# A minibinder against a DJ-1/PfpI family protein

Target, a DJ-1/PfpI family protein from Gammaproteobacteria: MKKVILFLCQGLEEYEASAFTDAIGWTTTYGMEPVELVTVGLRKKVKCAWNFTIEPEYQLDEIDGDSFDAIAIPGGMSRAGFYEDAFDERLVSLIRKFNNQNKIIASVCVGALPVAKSGALCE

Starting binder, 63 residues: MKHLPVATALIYFLALLLDGVDDVDVDDAVSNPKYSKLYKHLKKKAEYLGVFNKMRISVYKKQ

The two are predicted to dock like this:
Amino acid sequence: MKKVILFLCQGLEEYEASAFTDAIGWTTTYGMEPVELVTVGLRKKVKCAWNFTIEPEYQLDEIDGDSFDAIAIPGGMSRAGFYEDAFDERLVSLIRKFNNQNKIIASVCVGALPVAKSGALCE
Amino acid sequence: MKHLPVATALIYFLALLLDGVDDVDVDDAVSNPKYSKLYKHLKKKAEYLGVFNKMRISVYKKQ
Repeated sequence: MKKVILFLCQGLEEYEASAFTDAIGWTTTYGMEPVELVTVGLRKKVKCAWNFTIEPEYQLDEIDGDSFDAIAIPGGMSRAGFYEDAFDERLVSLIRKFNNQNKIIASVCVGALPVAKSGALCE
Repeated sequence: MKHLPVATALIYFLALLLDGVDDVDVDDAVSNPKYSKLYKHLKKKAEYLGVFNKMRISVYKKQ
């Protein structure tokens, strides 16, 4: 079964995350193979841009990145603390690892910033 | 890297993930009968939730 990280930075915009949860959640209903979506963050509780407080299933340090096939990174608001998490070297290093392994990287809006910092978009 | 409308981007993402072929392009993904029902669902939802009309998703895989 294919596995996807949904990365949940502080200050993420809730509807940007929902694009991935909805599409992946409906796969089996429409006769496709199941896809496992795993939520991962840098904080036990993430305060989103518009006041949802959510709990990632895992902290980044608790997962084996090698067992995943893709990463999706919703964007967020700078005033909500997004950049602190987006530029954390642990996330940037994970994305660089995914790029080096030719895995799939998806992002929304400023969620592309850790992707750019990883060097994935250079070449 | 592709900057795509939400429904198209999500289908392309799933095609890269599930089909695993190096040359999957966007047109192949959205025309594939395997994804047709989900694609229609996601397009209908994006139209219904008008906020997604301006949103773009970037999908990237190193060649």

The binder's first helix lay across a largely hydrophobic target surface including V4, F20, A23, A70 and I104. Its third helix met target D22, W26 and Y30, while its second strand paired with target I105 and S107. All structures and outcomes here were computed, and none was tested experimentally. Each trial mutated the reference, meaning the best binder so far.

## The paired strand and its surroundings

Trial 1 checked V to A at position 6 and S to T at 58 in silico, and looked like a wash. Binder V6 had only grazed target A19, so alanine gave up little. T58 kept the backbone hydrogen bond to target S107, which either side chain can support. The starting binder remained the reference.

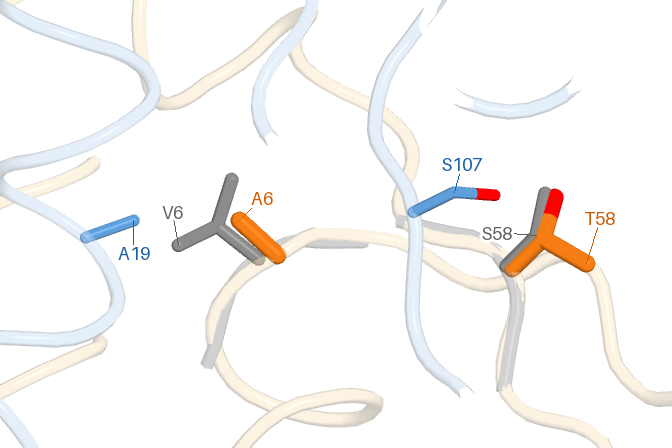
V6A and S58T near target A19 and S107, with old side chains gray, new ones orange and target residues blue. Only one of the repeated predictions is pictured each time, with dashes for its possible hydrogen bonds; a bond that most other predictions lack is treated as absent in the text.

Once S to N at position 58 and Y to V at 60 were made in trial 2, the predicted interaction was severely undermined. Binder N58 added a hydrogen bond to target S107. V60 preserved strand pairing, but lost tyrosine's hydrogen bonds to target N99 and A120 and its packing against I105, A120 and L121. Valine's short reach probably mattered.

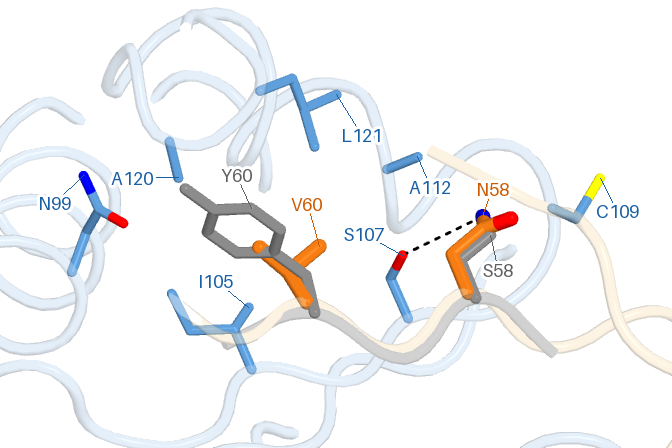
S58N and Y60V near target N99, I105, S107, A120 and L121.

In trial 3, the binder bearing L to Y at position 16 and K to H at 62 was predicted to stick far worse than the reference. Binder Y16 still touched target I104, and H62 gained hydrogen bonds to target N99 and E123. However, the unchanged binder Y60 lost its bonds to target N99 and A120, a possible indirect cost.

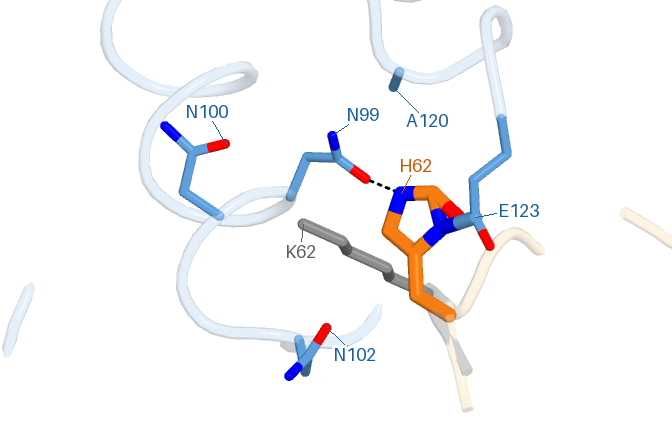
K62H near target N99, N102 and E123.

Trial 4 combined G to D at position 20, V to I at 30, K to G at 37 and S to T at 58, and performed better in the model. Binder D20 formed a salt bridge with target K2, where glycine had made no lasting contact. I30 stayed off the interface, G37 gave up most contact with target Y30, and T58 retained its pairing. The charge pair was a plausible contributor, though not isolated. This became the reference.

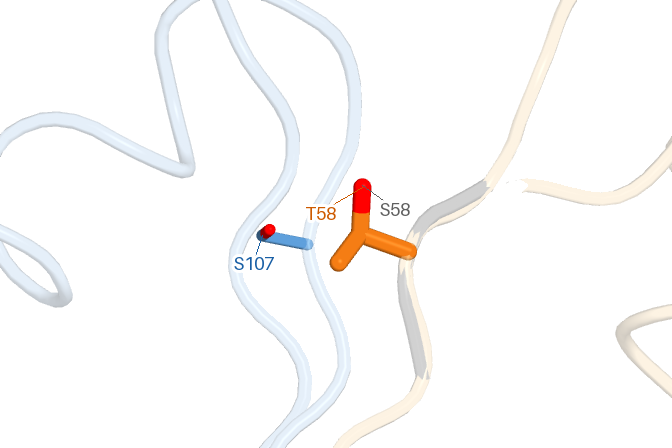
S58T beside target S107.

## The helices and neighboring contacts

Trial 5 tested F to H at position 13, L to E at 16, Y to F at 60 and K to N at 62, and looked like a major downgrade in silico. The model could not place this binder reliably. The mutations put polar groups where target I104 had met hydrophobic ones, and removed Y60's hydroxyl and the charge that paired binder K62 with target E123. Any could have mattered.

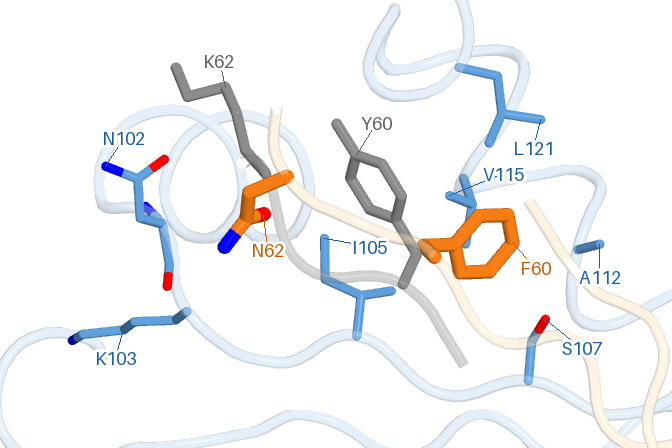
Y60F and K62N near target N102, I105 and L121.

With F to I at position 13, L to S at 14, L to E at 18 and L to G at 38, trial 6 greatly weakened the predicted interaction. Binder F13 had spanned target V4, A70, I104 and A106; isoleucine reached only I104. S14 and G38 merely brushed target M32, and E18 put negative charge beside target E33. Lost hydrophobic packing and repulsion were likely causes.

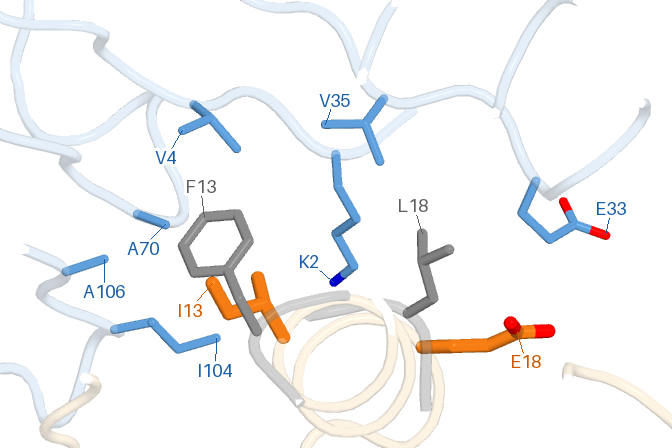
F13I and L18E near target V4, E33, A70, I104 and A106.

The trial 7 binder, bearing L to F at position 10, H to Y at 41, R to K at 56 and K to R at 61, was expected to bind far worse. Binder F10 lost target A19, Y41 hydrogen-bonded to target D22 instead of Y30, and R61 traded target I104 for K103. K56 stayed peripheral. The salt bridge to target K2 also vanished, leaving no single clear cause.

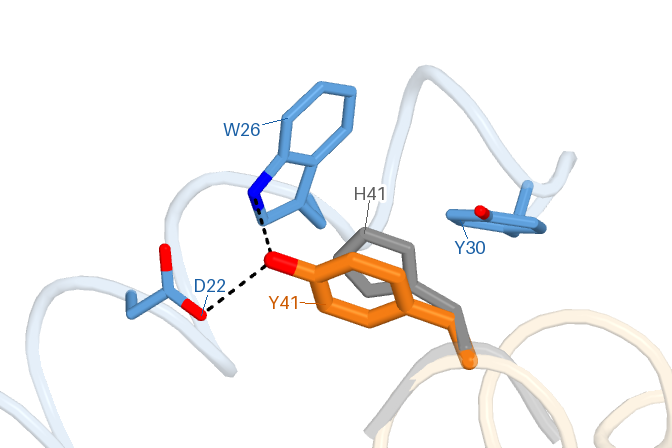
H41Y beside target D22, W26 and Y30.

In trial 8, the variant with L to T at position 17 and L to A at 38 performed worse in the prediction. Binder L17 had nestled among target K2, V35, D69 and I104, whereas threonine met only A70. A38 kept target Y30 but lost M32. Both smaller side chains probably left space unfilled.

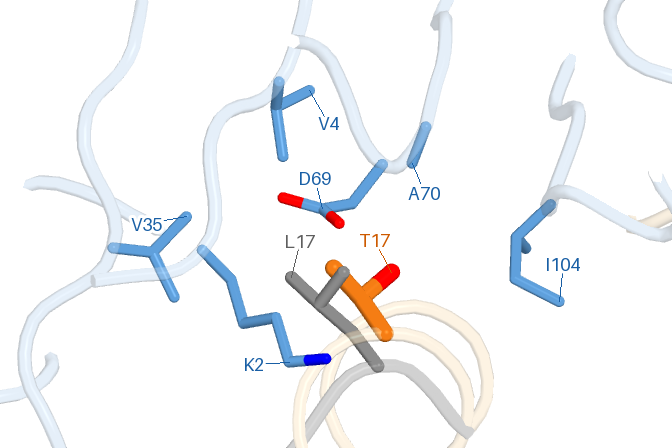
L17T near target K2, V35, D69, A70 and I104.

## The strand and the loops

Trial 9 checked M to T at position 55, R to L at 56, I to V at 57 and V to K at 59 in silico, and looked like a steep downgrade. Binder T55 lost methionine's packing against target Y15, E16 and V108, and V57 lost target F20. L56 met target V108, while V57 and K59 made backbone bonds to target S107 and I105. This suggested shifted strand pairing that did not repay the lost packing.

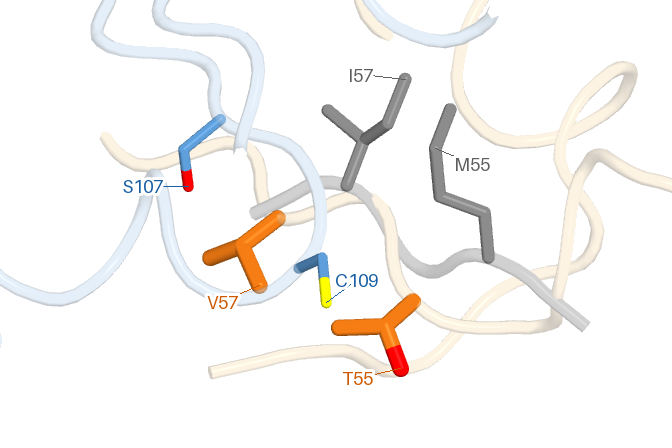
M55T and I57V near target S107 and C109, with the old binder laid onto the new pose.

Once L to E at position 17 and G to M at 37 were made in trial 10, the modelled interaction was badly undermined. Binder M37 restored contact with target Y30. E17 still touched target I104, but lost K2 and V35 and brought a carboxylate close to target D69, probably an unfavorable pairing.

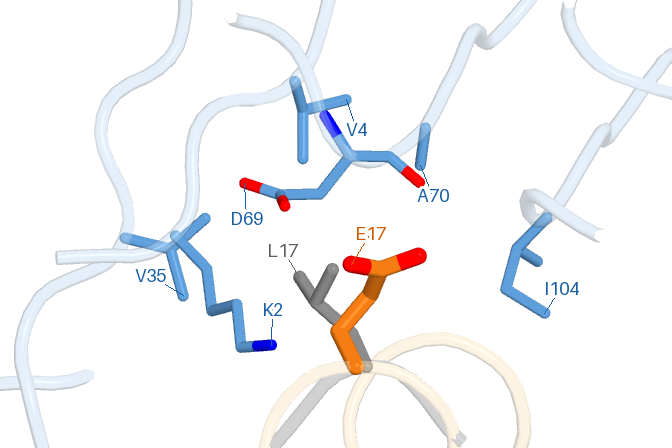
L17E near target K2, V35, D69 and I104.

In trial 11, the binder bearing H to N at position 3 and R to H at 56 was predicted to stick better. Position 3 had no stable target contact either way, and binder H56, like arginine, only skimmed target V108. Elsewhere, binder L49 replaced F52 against target Y15. The contacts did not explain the gain. This became the reference.

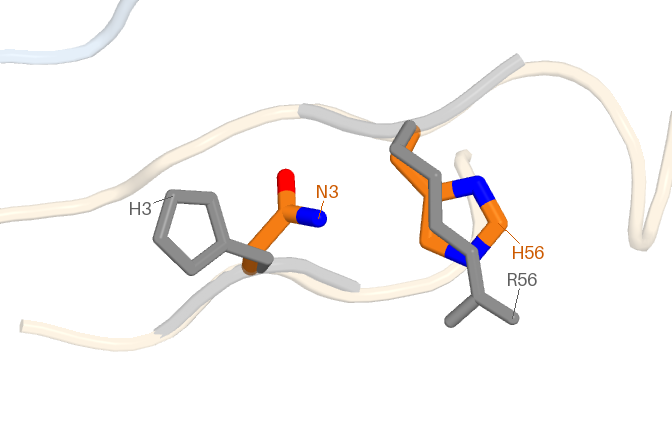
H3N and R56H, with no target residue close enough to draw.

The trial 12 variant, with L to M at position 17, Y to H at 35, I to A at 57 and K to Y at 62, performed far worse in the model. Its placement was too uncertain for new contacts to be read. The original residues had met target I104, M32, F20 and E123, respectively, so the mutations may have disturbed several regions together.

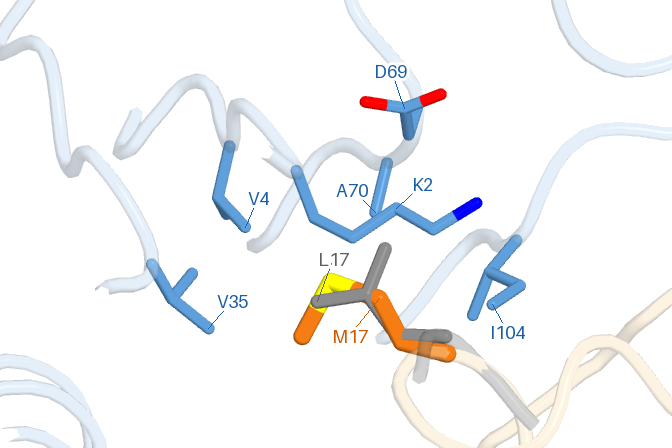
L17M near target K2, V35, D69 and I104.

## Polar edges and hydrophobic pockets

Trial 13 tried L to M at position 14, H to R at 41, K to V at 45 and K to F at 62, and looked like a large computed downgrade. Binder M14 loosened contact with target T27. R41 took over the salt bridge to target D22 that V45 could not make, but lost histidine's bond to target Y30. F62 gave up the bridge to target E123, and binder Y60 lost its bonds to target N99 and A120.

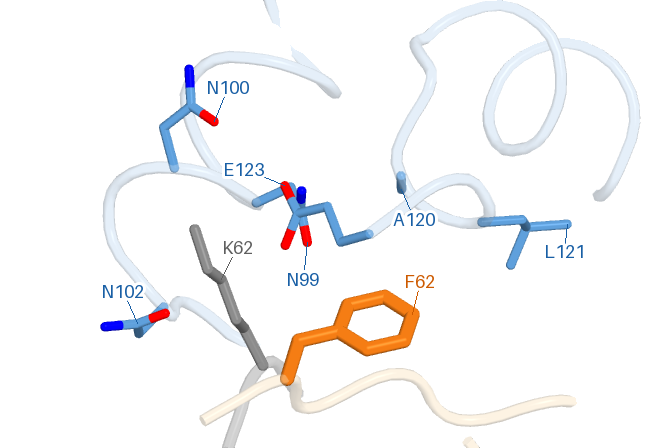
K62F near target N99, A120 and E123.

After L to F at position 42 and T to E at 58 in trial 14, the predicted interaction was much weaker. Binder F42 touched target D22 as well as A23, and E58 kept the backbone bond to target S107. Yet binder D20 lost target K2 and binder I57 lost target F20. The larger side chains may have nudged the binder out of position.

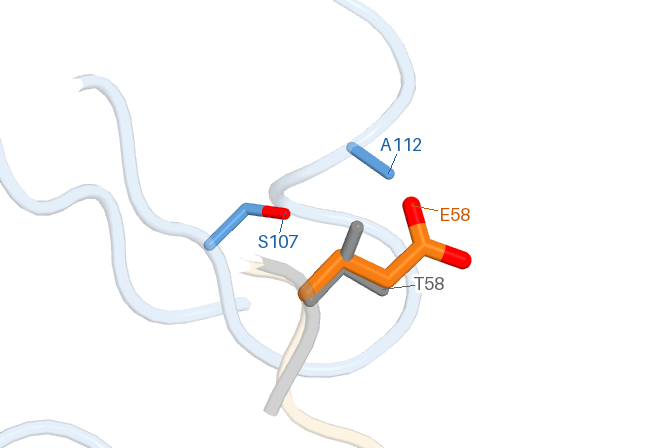
T58E near target S107 and A112.

The trial 15 binder, bearing L to F at position 16, L to M at 17, D to G at 20 and V to P at 51, was expected to stick far worse. Binder F16 retained target I104, but M17 traded it for V4. G20 removed the salt bridge to target K2, and P51 lost target Y15. These losses could all have contributed.

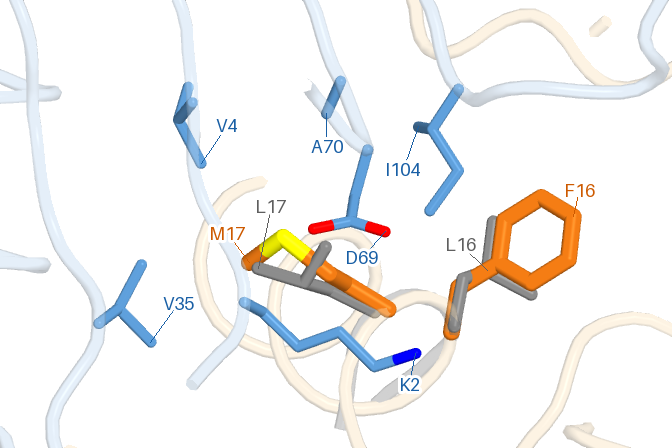
L16F and L17M near target V4, V35, D69 and I104.

In trial 16, the variant with K to R at position 34 and L to F at 38 performed worse in the prediction. Binder R34 gained a salt bridge to target E33, and F38 added target A23 to leucine's contacts with W26, Y30 and M32. Elsewhere, binder L10 lost target A19. The local gains left the decline unexplained, although the ring may have fitted poorly.

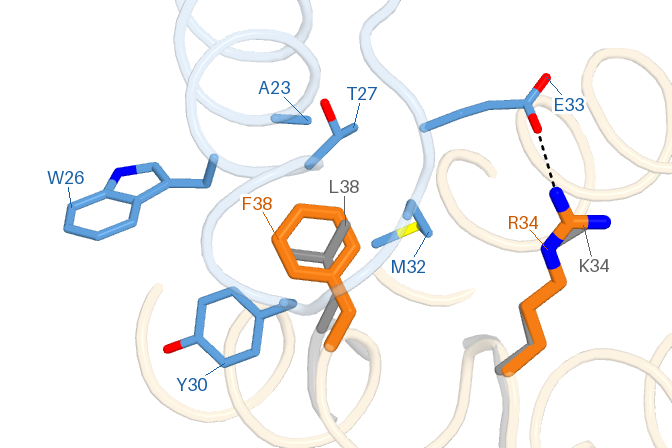
K34R and L38F near target A23, W26, Y30, M32 and E33.

Trial 17 checked H to F at position 41, Y to R at 60, K to N at 61 and K to L at 62 in silico, and looked like a severe downgrade. Binder F41 kept its aromatic neighbors but could not hydrogen-bond to target Y30. R60 retained target N99 and I105 but lost A120 and L121. N61 left the interface, and L62 lost the charge pairing with target E123.

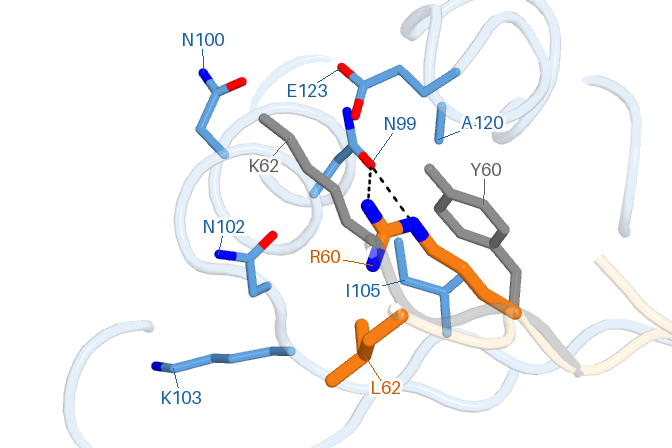
Y60R and K62L near target N99, K103, I105, A120 and E123.

## What the target favors

The best design came from trial 11 and also carried the mutations of trial 4. It was predicted to bind far better than the starting binder, with a confidently modelled interface.

Final binder: MKNLPVATALIYFLALLLDDVDDVDVDDAISNPKYSGLYKHLKKKAEYLGVFNKMHITVYKKQ

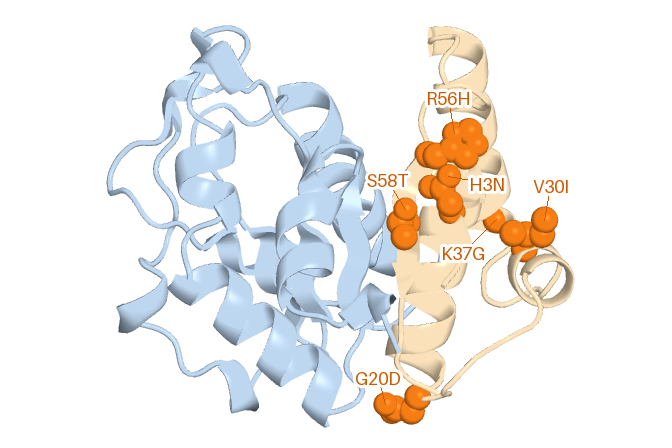
The final complex, with the target pale blue, the binder pale orange and changed side chains as orange spheres.

Every trial combined mutations, so individual preferences remain inferences. The predictions favor a hydrophobic first helix, with F13 over target V4, A70, I104 and A106, and leucines at binder positions 10, 14 and 16 to 18. Leucine also suited binder positions 38 and 42, while M55 and I57 covered target Y15 and F20.

Along the binder's strand, they favor serine or threonine at 58 and tyrosine at 60, which combines packing with hydrogen bonding. Around the edges, they favor binder D20 opposite target K2, K45 opposite target D22, K62 opposite target E123, and H41 beside target W26 and Y30.

They argue against acids at binder positions 17 and 18, near target D69 and E33, and against shrinking the main hydrophobic side chains. Extra bulk was no remedy either, as variants with larger rings at 10, 16, 38 or 42 were all predicted to bind worse.